Scientist: Let's start with the surface the binder covers. The target is a DUF1931 domain-containing protein from Leifsonia, and the binder is a 63-residue minibinder that lies mainly across target helices, where greasy side chains sit among charged ones.
The target sequence is MHLIGIAAFERFFSAAGLEIDKNDLRRFDDFISDKVADLVETAVGNAQASGRDVVEPQDLPITAGLRESIHAFGRVGETVSLDAILEQLGRRSTPALPLSDEATAELPQIAGGIGVALARSFRVLDESLKTPQPTHWDKATRIFGMLL
The starting binder sequence is NHHDEEDEEELRELEAFEKFLLKRIKRLKNSKSKDGKEIYKEAKIMLKLVREQIREYRRRQNQ

Backbone model:
């Protein structure tokens, strides 16, 4: 199950001024799912440090930069599947604490924000780029992977 | 700390990328093209992300 449809994937990248190979949807999904899992793992740690046994929205480590990317995602007008996000989290490892309904409801916007930020990173790295190639994906995911 | 070496390498990569972004931003600051203006704005957002992460890595090293 993909986080978004192929048409939405293409719109994410066209909003960043790029054409995209639809076969790269798997790279996109894998990157976002890995970062959401990392964010949730950090949130579990935050909840535990506060003596709680459920992850609440305040535990989610949303930086100012990620919040700007979430706002940009809102302007794209696409949705990210919560069911797909949860499936991918379960495949990686089950969180040590459950997420509240409110924290769970935040995940599509966070995933979308990560996706928009990734798509926009390509032309920052290479201003003339039209269609990301495997080497562009390697560089963008390496650098952007360190940011979240 | 068993992650200190990895953090130091990532910090060096982020610092190099910060310099790259600063050069890109300086060149594009007064761009008149739509593409240049959009890339400038995106580079500024990415610079914010980079600086936040650099600050976090430096905090870990100074604890």
């Amino acid at each position: 199950m993909h986080l978004i449809g192929i048409a939405a994937f293409e719109r994410f990248f066209s909003a960043a001024g790029l054409e995209i190979d639809k076969n790269d949807l798997r790279r996109f999904d894998d990157f976002i799912s890995d970062k959401v899992a990392d964010l949730v793992e950090t949130a579990v740690g935050n909840a535990q440090a506060s003596g709680r046994d459920v992850v609440e929205p305040q535990d989610l480590p949303i930086t100012a930069g990620l919040r700007e990317s979430i706002h940009a995602f809102g302007r794209v007008g696409e949705t990210v599947s919560l069911d797909a996000i949860l499936e991918q989290l379960g495949r990686r490892s089950t969180p040590a604490l459950p997420l509240s309904d409110e924290a769970t409801a935040e995940l599509p916007q966070i995933a979308g924000g990560i996706g928009v930020a990734l798509a926009r990173s390509f032309r920052v790295l290479d201003e003339s780029l039209k269609t990301p190639q495997p080497t562009h994906w390697d560089k963008a995911t390496r650098i952007f992977g360190m940011l979240l | 700390n068993h992650h200190d070496e990895e953090d130091e390498e990532e910090l060096r990569e982020l610092e190099a990328f910060e310099k790259f972004l600063l050069k890109r931003i300086k060149r594009l600051k007064n761009s008149k093209s739509k593409d240049g203006k959009e890339i400038y704005k995106e580079a500024k957002i990415m610079l914010k992300l980079v600086r936040e992460q650099i600050r976090e890595y430096r905090r870990r090293q100074n604890q």
What holds the two together at the outset?

Colleague: Two binder helices do the work. On helix 1, F17 and F20 pack on target L125, with F17 also reaching I143, while E10, E13 and L14 sit against M146. E13 pairs with target R142, and R24 and R27 pair with E127. On helix 2, D35 and E42 form salt bridges with target R123 and R120, and K48 with E68. M46, L49 and V50 add greasy contacts, M46 on V124, L49 on F144 and V50 on L147. All of this is computed, not measured: a structure prediction model supplies the poses, and its scoring of each variant's interface supplies the binding changes. The starting design is the first reference; a variant predicted to be better replaces it, and any other is dropped.

Scientist: First, K48Q, on helix 2. Should it be considered a gain-of-binding variant?

Colleague: No, predicted binding is neutral. K48 packs on target E68 and forms a salt bridge with it; Q48 has no lasting contact with the target. D35 picks up packing on target R123, which may help offset the loss. This salt bridge seems dispensable.

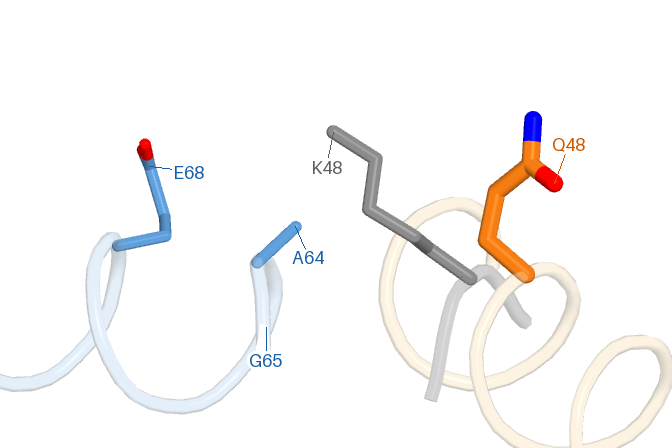
Close-up of K48Q near target residues A64, G65 and E68, with the old side chain gray, the new one orange and the target blue. Each close-up shows one of several predicted models, with close polar atoms joined by dashes; the text counts only contacts that most of the models share.

Scientist: Next, E42K, also on helix 2. Any binding benefit?

Colleague: None; it's a predicted liability. E42 pairs with target R120. K42 still packs on R120, but now sets one positive charge beside another. Repulsion in place of attraction is the likely reason.

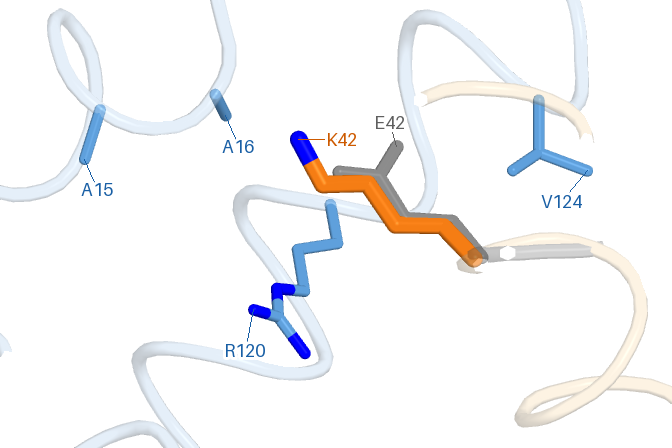
Close-up of E42K with target residues A15, A16, R120 and V124.

Scientist: Now a double variant, R24M with D35F, one replacement on each helix. Does it improve or worsen binding to the target?

Colleague: It worsens it, by a large predicted margin. R24 has a salt bridge with target E127 and a hydrogen bond to the backbone of V124, and D35 has a salt bridge with R123. With M24 and F35, the model can't place the binder reliably. Both replacements swap a charge that faces its opposite for a greasy side chain, which probably hurts, but the pair can't say which matters more.

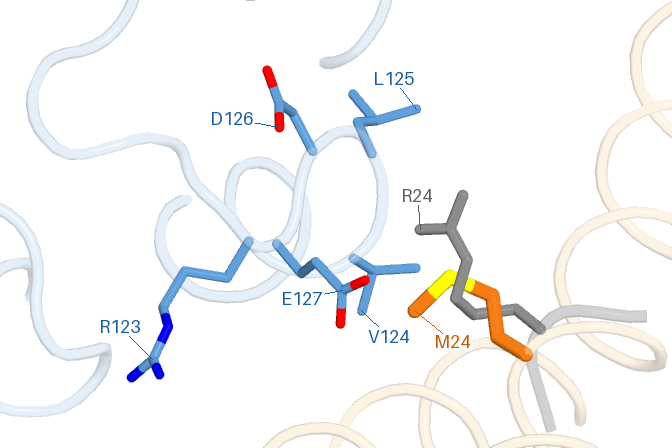
Close-up of R24M with target residues R123, V124, L125, D126 and E127.

Scientist: Claim: the variant with I45N and L49M, both on helix 2, is a better binder than the reference. Agree or disagree?

Colleague: Agree, it's predicted to bind better, and it becomes the new reference. I45 makes only marginal contact with target E68. N45 packs on G65 and E68, and hydrogen-bonds to S69 and to the backbone of G65. M49 keeps L49's packing on G65 and F144 and adds L147. A polar side chain beside polar partners and a greasy one on a greasy patch both look suitable, though the gain belongs to the pair. One blemish is that binder K41 now sits near target R75, like charge to like.

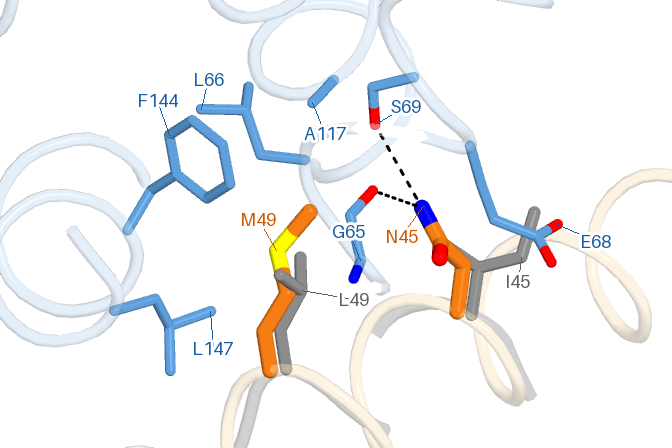
Close-up of I45N and L49M with target residues G65, L66, E68, S69, A117, F144 and L147.

Scientist: With N45 and M49 in the reference, take F20I on helix 1 together with E38R on helix 2. Is that a gain-of-binding variant?

Colleague: No, it's predicted to lose binding. F20 packs on target L125, and the smaller I20 has no lasting contact. E38 hardly meets the target, at A15; R38 packs on A16 but brings a positive charge close to R123. N45 also loses its hydrogen bond to the G65 backbone. Lost aromatic packing and added repulsion could each contribute, and the pair doesn't separate them.

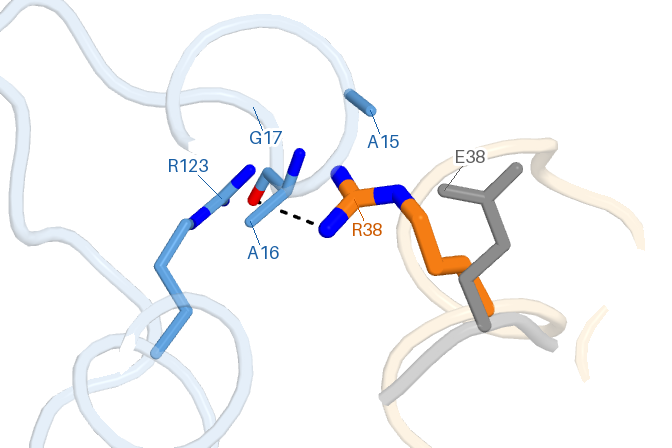
Close-up of E38R with target residues A15, A16, G17 and R123.

Scientist: Any binding benefit from M46N, on helix 2?

Colleague: None. It's a large predicted liability. M46 packs on target S121 and V124, and with N46 the model no longer finds a dependable pose. The likely reason is that a polar side chain replaces a greasy one in the middle of the interface.

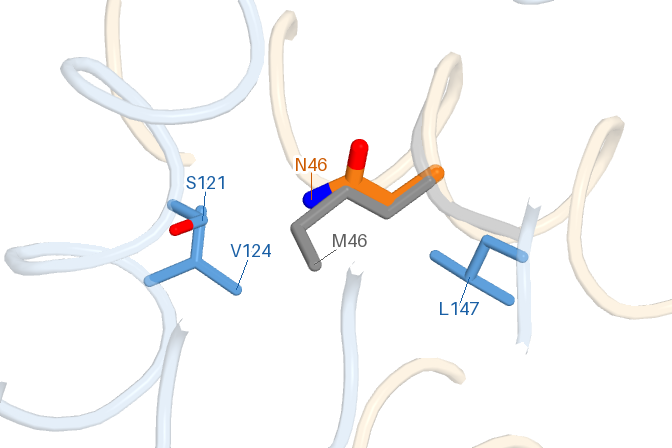
Close-up of M46N, laid onto the earlier design's pose, with target residues S121, V124 and L147.

Scientist: Can you tell me whether F17W with I39Y, one on each helix, improves or worsens binding?

Colleague: It's predicted to worsen it, and badly. W17 keeps F17's packing on target L125 and I143 and adds K139, so that contact looks intact. I39 packs on R123, V124 and E127; Y39 keeps only R123, with a hydrogen bond to it. D35's salt bridge with R123 disappears too. The trouble may lie around position 39, but the two replacements were never tried apart.

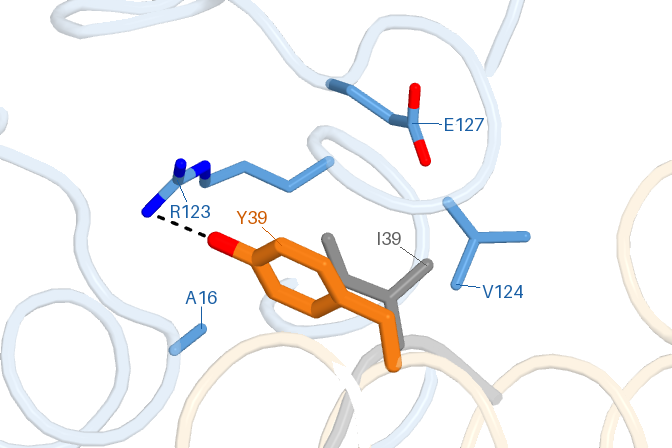
Close-up of I39Y with target residues A16, R123, V124 and E127.

Scientist: Claim: the variant with E10D on helix 1 and E52Q on helix 2 binds better than the reference. Agree or disagree?

Colleague: Disagree; the prediction is about equal. E10 packs on target M146, and D10 keeps that while gaining a salt bridge with R142. E52 and Q52 both pack on T63. Since E13 already pairs with R142, a second acid there may add little.

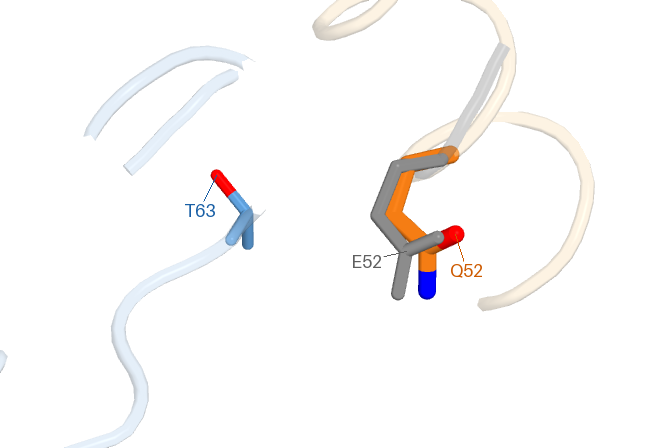
Close-up of E52Q with target residue T63.

Scientist: E13D, on helix 1: should it be considered a gain-of-binding variant?

Colleague: No, binding is predicted to be neutral. E13 and D13 make the same contacts, a salt bridge with target R142 and packing on M146. The acid is kept and only its length changes, which fits the result.

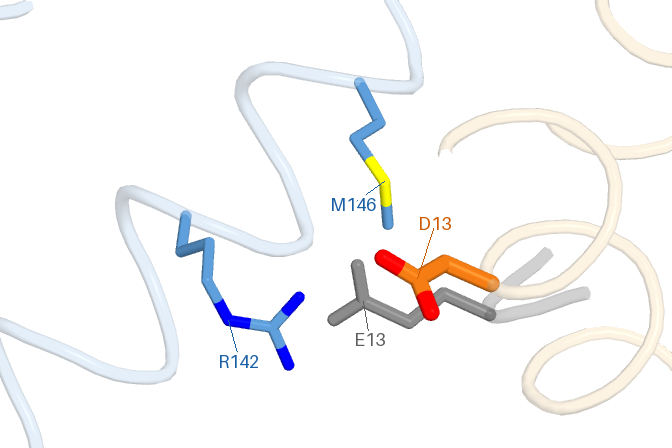
Close-up of E13D with target residues R142 and M146.

Scientist: Any binding benefit from R24K alone?

Colleague: No predicted benefit, and no harm. K24 keeps R24's salt bridge with target E127 and its hydrogen bond to the V124 backbone, and swaps packing on E127 for packing on V124. Either positive side chain appears to serve here.

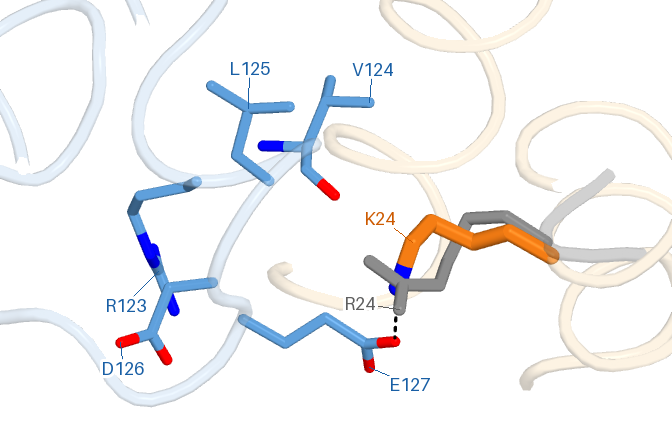
Close-up of R24K with target residues R123, V124, L125, D126 and E127.

Scientist: Then R24K together with M46L. Does that improve or worsen binding to the target?

Colleague: Neither; it looks neutral in the prediction. K24 makes the same contacts as when tried alone. L46 holds M46's packing on target S121 and V124 and adds F144. One greasy side chain replaces another, so little seems to change.

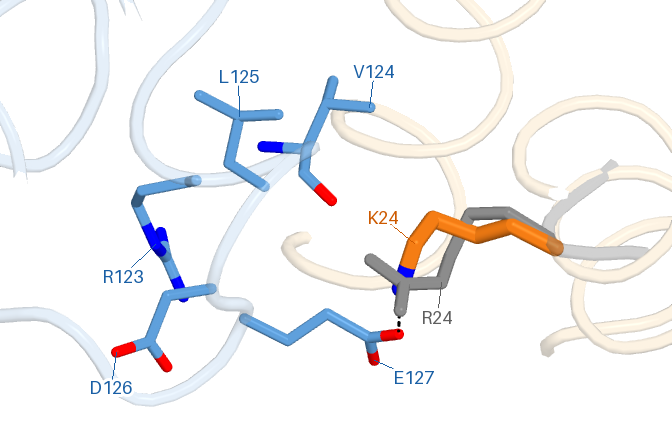
Close-up of R24K, from the variant that also carries M46L, with target residues R123, V124, L125, D126 and E127.

Scientist: Claim: the V50Y variant, on helix 2, is a better binder than the reference. Agree or disagree?

Colleague: Disagree; it's predicted to bind worse. V50 packs on target L147. Y50 keeps that, adds I143, and hydrogen-bonds to the I143 backbone, so its own contacts grow. Elsewhere, E10 loses its packing on M146. The larger side chain may crowd its surroundings, but the contacts don't settle it.

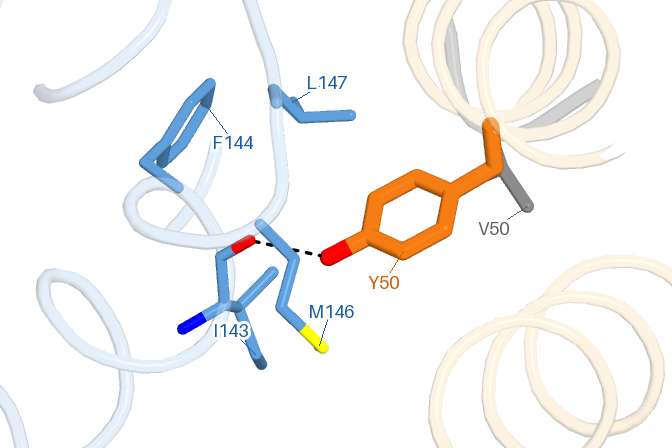
Close-up of V50Y with target residues I143, F144, M146 and L147.

Scientist: Is M49Y a gain-of-binding variant?

Colleague: No, predicted binding is neutral. M49 packs on target G65, F144 and L147. Y49 keeps all three, adds L66 and L148, and gains hydrogen bonds to S69 and to the G65 backbone. Why those extras bring no gain isn't clear from the contacts.

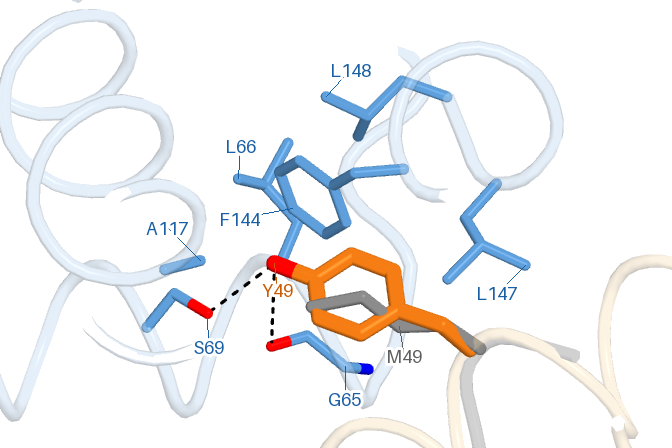
Close-up of M49Y with target residues G65, L66, S69, A117, F144, L147 and L148.

Scientist: L21Q, on helix 1. Any binding benefit?

Colleague: None; the predicted harm is large. L21 only grazes target V124, yet with Q21 the model gives no pose worth trusting. Lost target contact can't account for that. Perhaps the greasy side chain matters within the binder itself, but that's a guess.

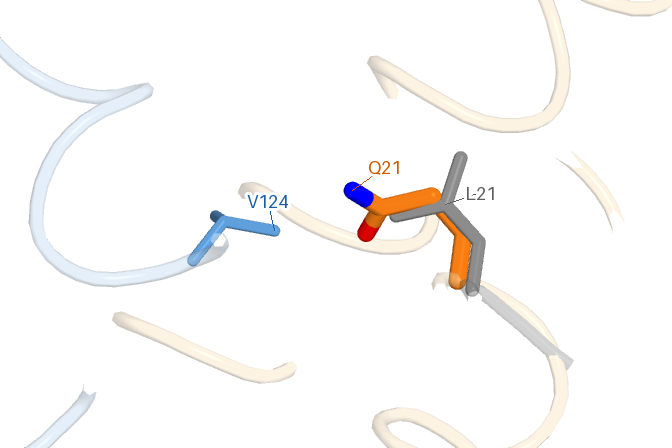
Close-up of L21Q, laid onto the earlier design's pose, with target residue V124.

Scientist: Back to position 49 with M49T. Does it improve or worsen binding?

Colleague: It's predicted to worsen it. T49 packs on target T63 and L147 and hydrogen-bonds to the G65 backbone, but M49's packing on F144 and G65 is gone. Y49 keeps both, so a side chain too small to cover this patch is the likely problem.

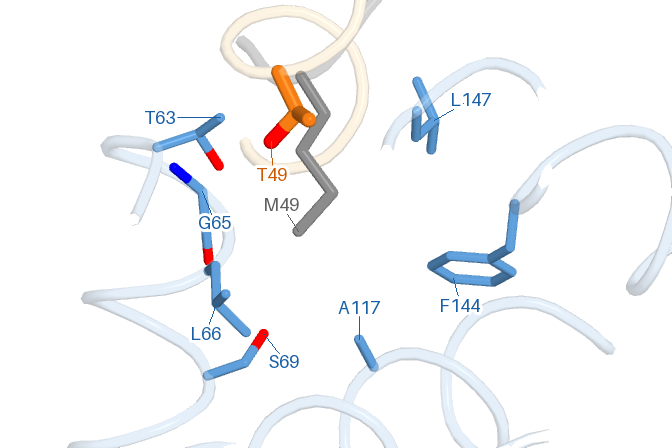
Close-up of M49T with target residues T63, G65, L66, S69, A117, F144 and L147.

Scientist: Claim: E38Q with M46L, both on helix 2, beats the reference. Agree or disagree?

Colleague: Disagree; it's predicted to be about equal. E38 and Q38 each make only slight contact, with target A15 and R120 respectively. L46 keeps V124, gives up S121 and gains F144. K48 also packs on A64 and G65, and E52 hydrogen-bonds to the G65 backbone, with no net gain. As before, leucine seems an adequate stand-in for methionine at 46.

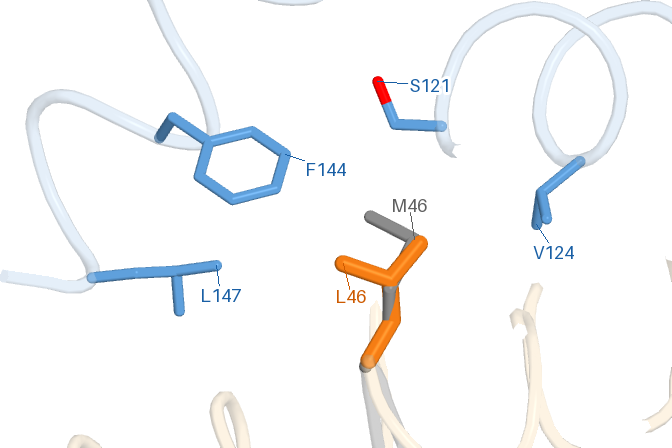
Close-up of M46L with target residues S121, V124, F144 and L147.

Scientist: E52Y, on helix 2: should it be considered a gain-of-binding variant?

Colleague: Yes, it's predicted to gain binding, and Y52 joins N45 and M49 in the reference. E52 and Y52 both pack on target T63, so the list of contacts doesn't explain the gain. A larger aromatic side chain may simply cover more of the surface, whereas Q52, close to glutamate in size, came with no change.

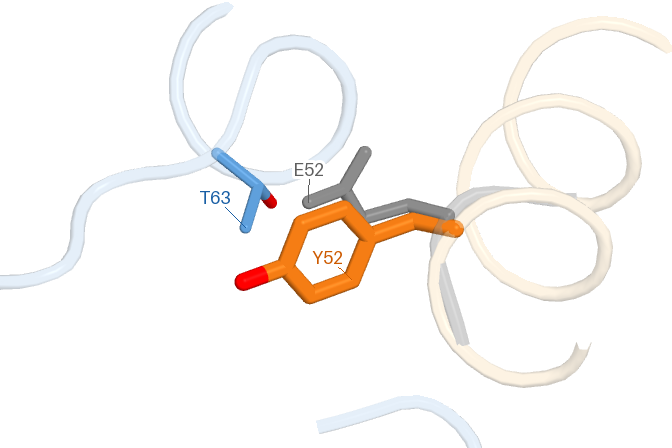
Close-up of E52Y with target residue T63.

Scientist: Last, R24Y on helix 1 with Q53V on helix 2. Any binding benefit?

Colleague: None; it's a large predicted liability. Y24 packs on target V124 and E127 and hydrogen-bonds to the R123 backbone, but R24's salt bridge with E127 is lost. V53 keeps Q53's packing on L147 without its hydrogen bond to that residue's backbone. F20 also comes away from L125. The missing charge at 24 is a plausible cause, though Q53V could share the blame.

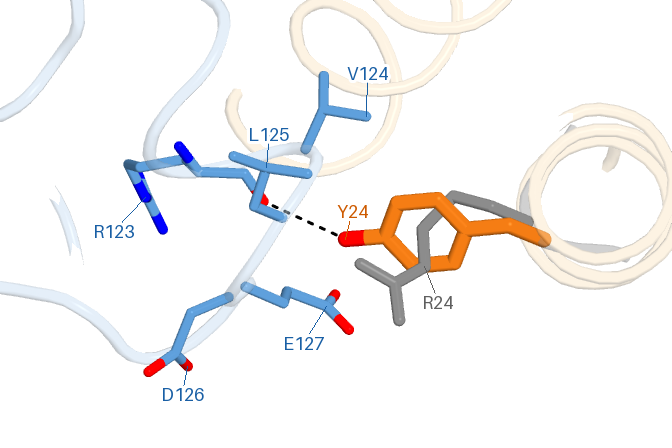
Close-up of R24Y with target residues R123, V124, L125, D126 and E127.

Scientist: So which design ends up best?

Colleague: The starting design with I45N, L49M and E52Y, predicted to bind far better than the start, with a confident modelled interface.
The final binder sequence is NHHDEEDEEELRELEAFEKFLLKRIKRLKNSKSKDGKEIYKEAKNMLKMVRYQIREYRRRQNQ

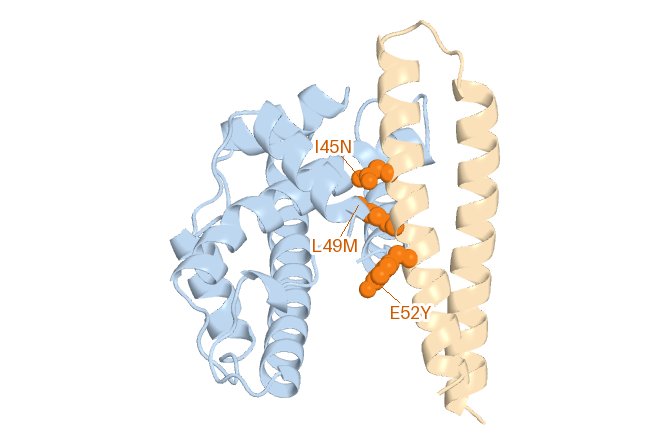
The whole final complex, target pale blue and binder pale orange, with the side chains that differ from the start as orange spheres.

Scientist: What does this target want from a binder, then?

Colleague: The predictions favor a greasy center with matched charges around it. Position 46 needs a greasy side chain against target V124: methionine and leucine both serve, asparagine doesn't. Position 49 needs enough size to cover G65 and F144, as methionine or tyrosine does and threonine doesn't. Position 50 favors compact valine over tyrosine, and 52 favors tyrosine by T63. Asparagine at 45 suits the polar spots at G65 and S69, though it was only tested alongside L49M.

For charge, keep a positive side chain at 24 facing E127; lysine matches arginine, while both uncharged replacements failed, each in a pair. Keep an acid at 13 for R142, and avoid a positive charge at 42, beside R120. The K48 salt bridge with E68 looks optional. F17, F20, D35 and I39 are best left alone, but more cautiously, since they were only changed in pairs. Leave L21 too, despite its slight contact. And don't just count contacts: Y50 gains some and is still predicted to bind worse.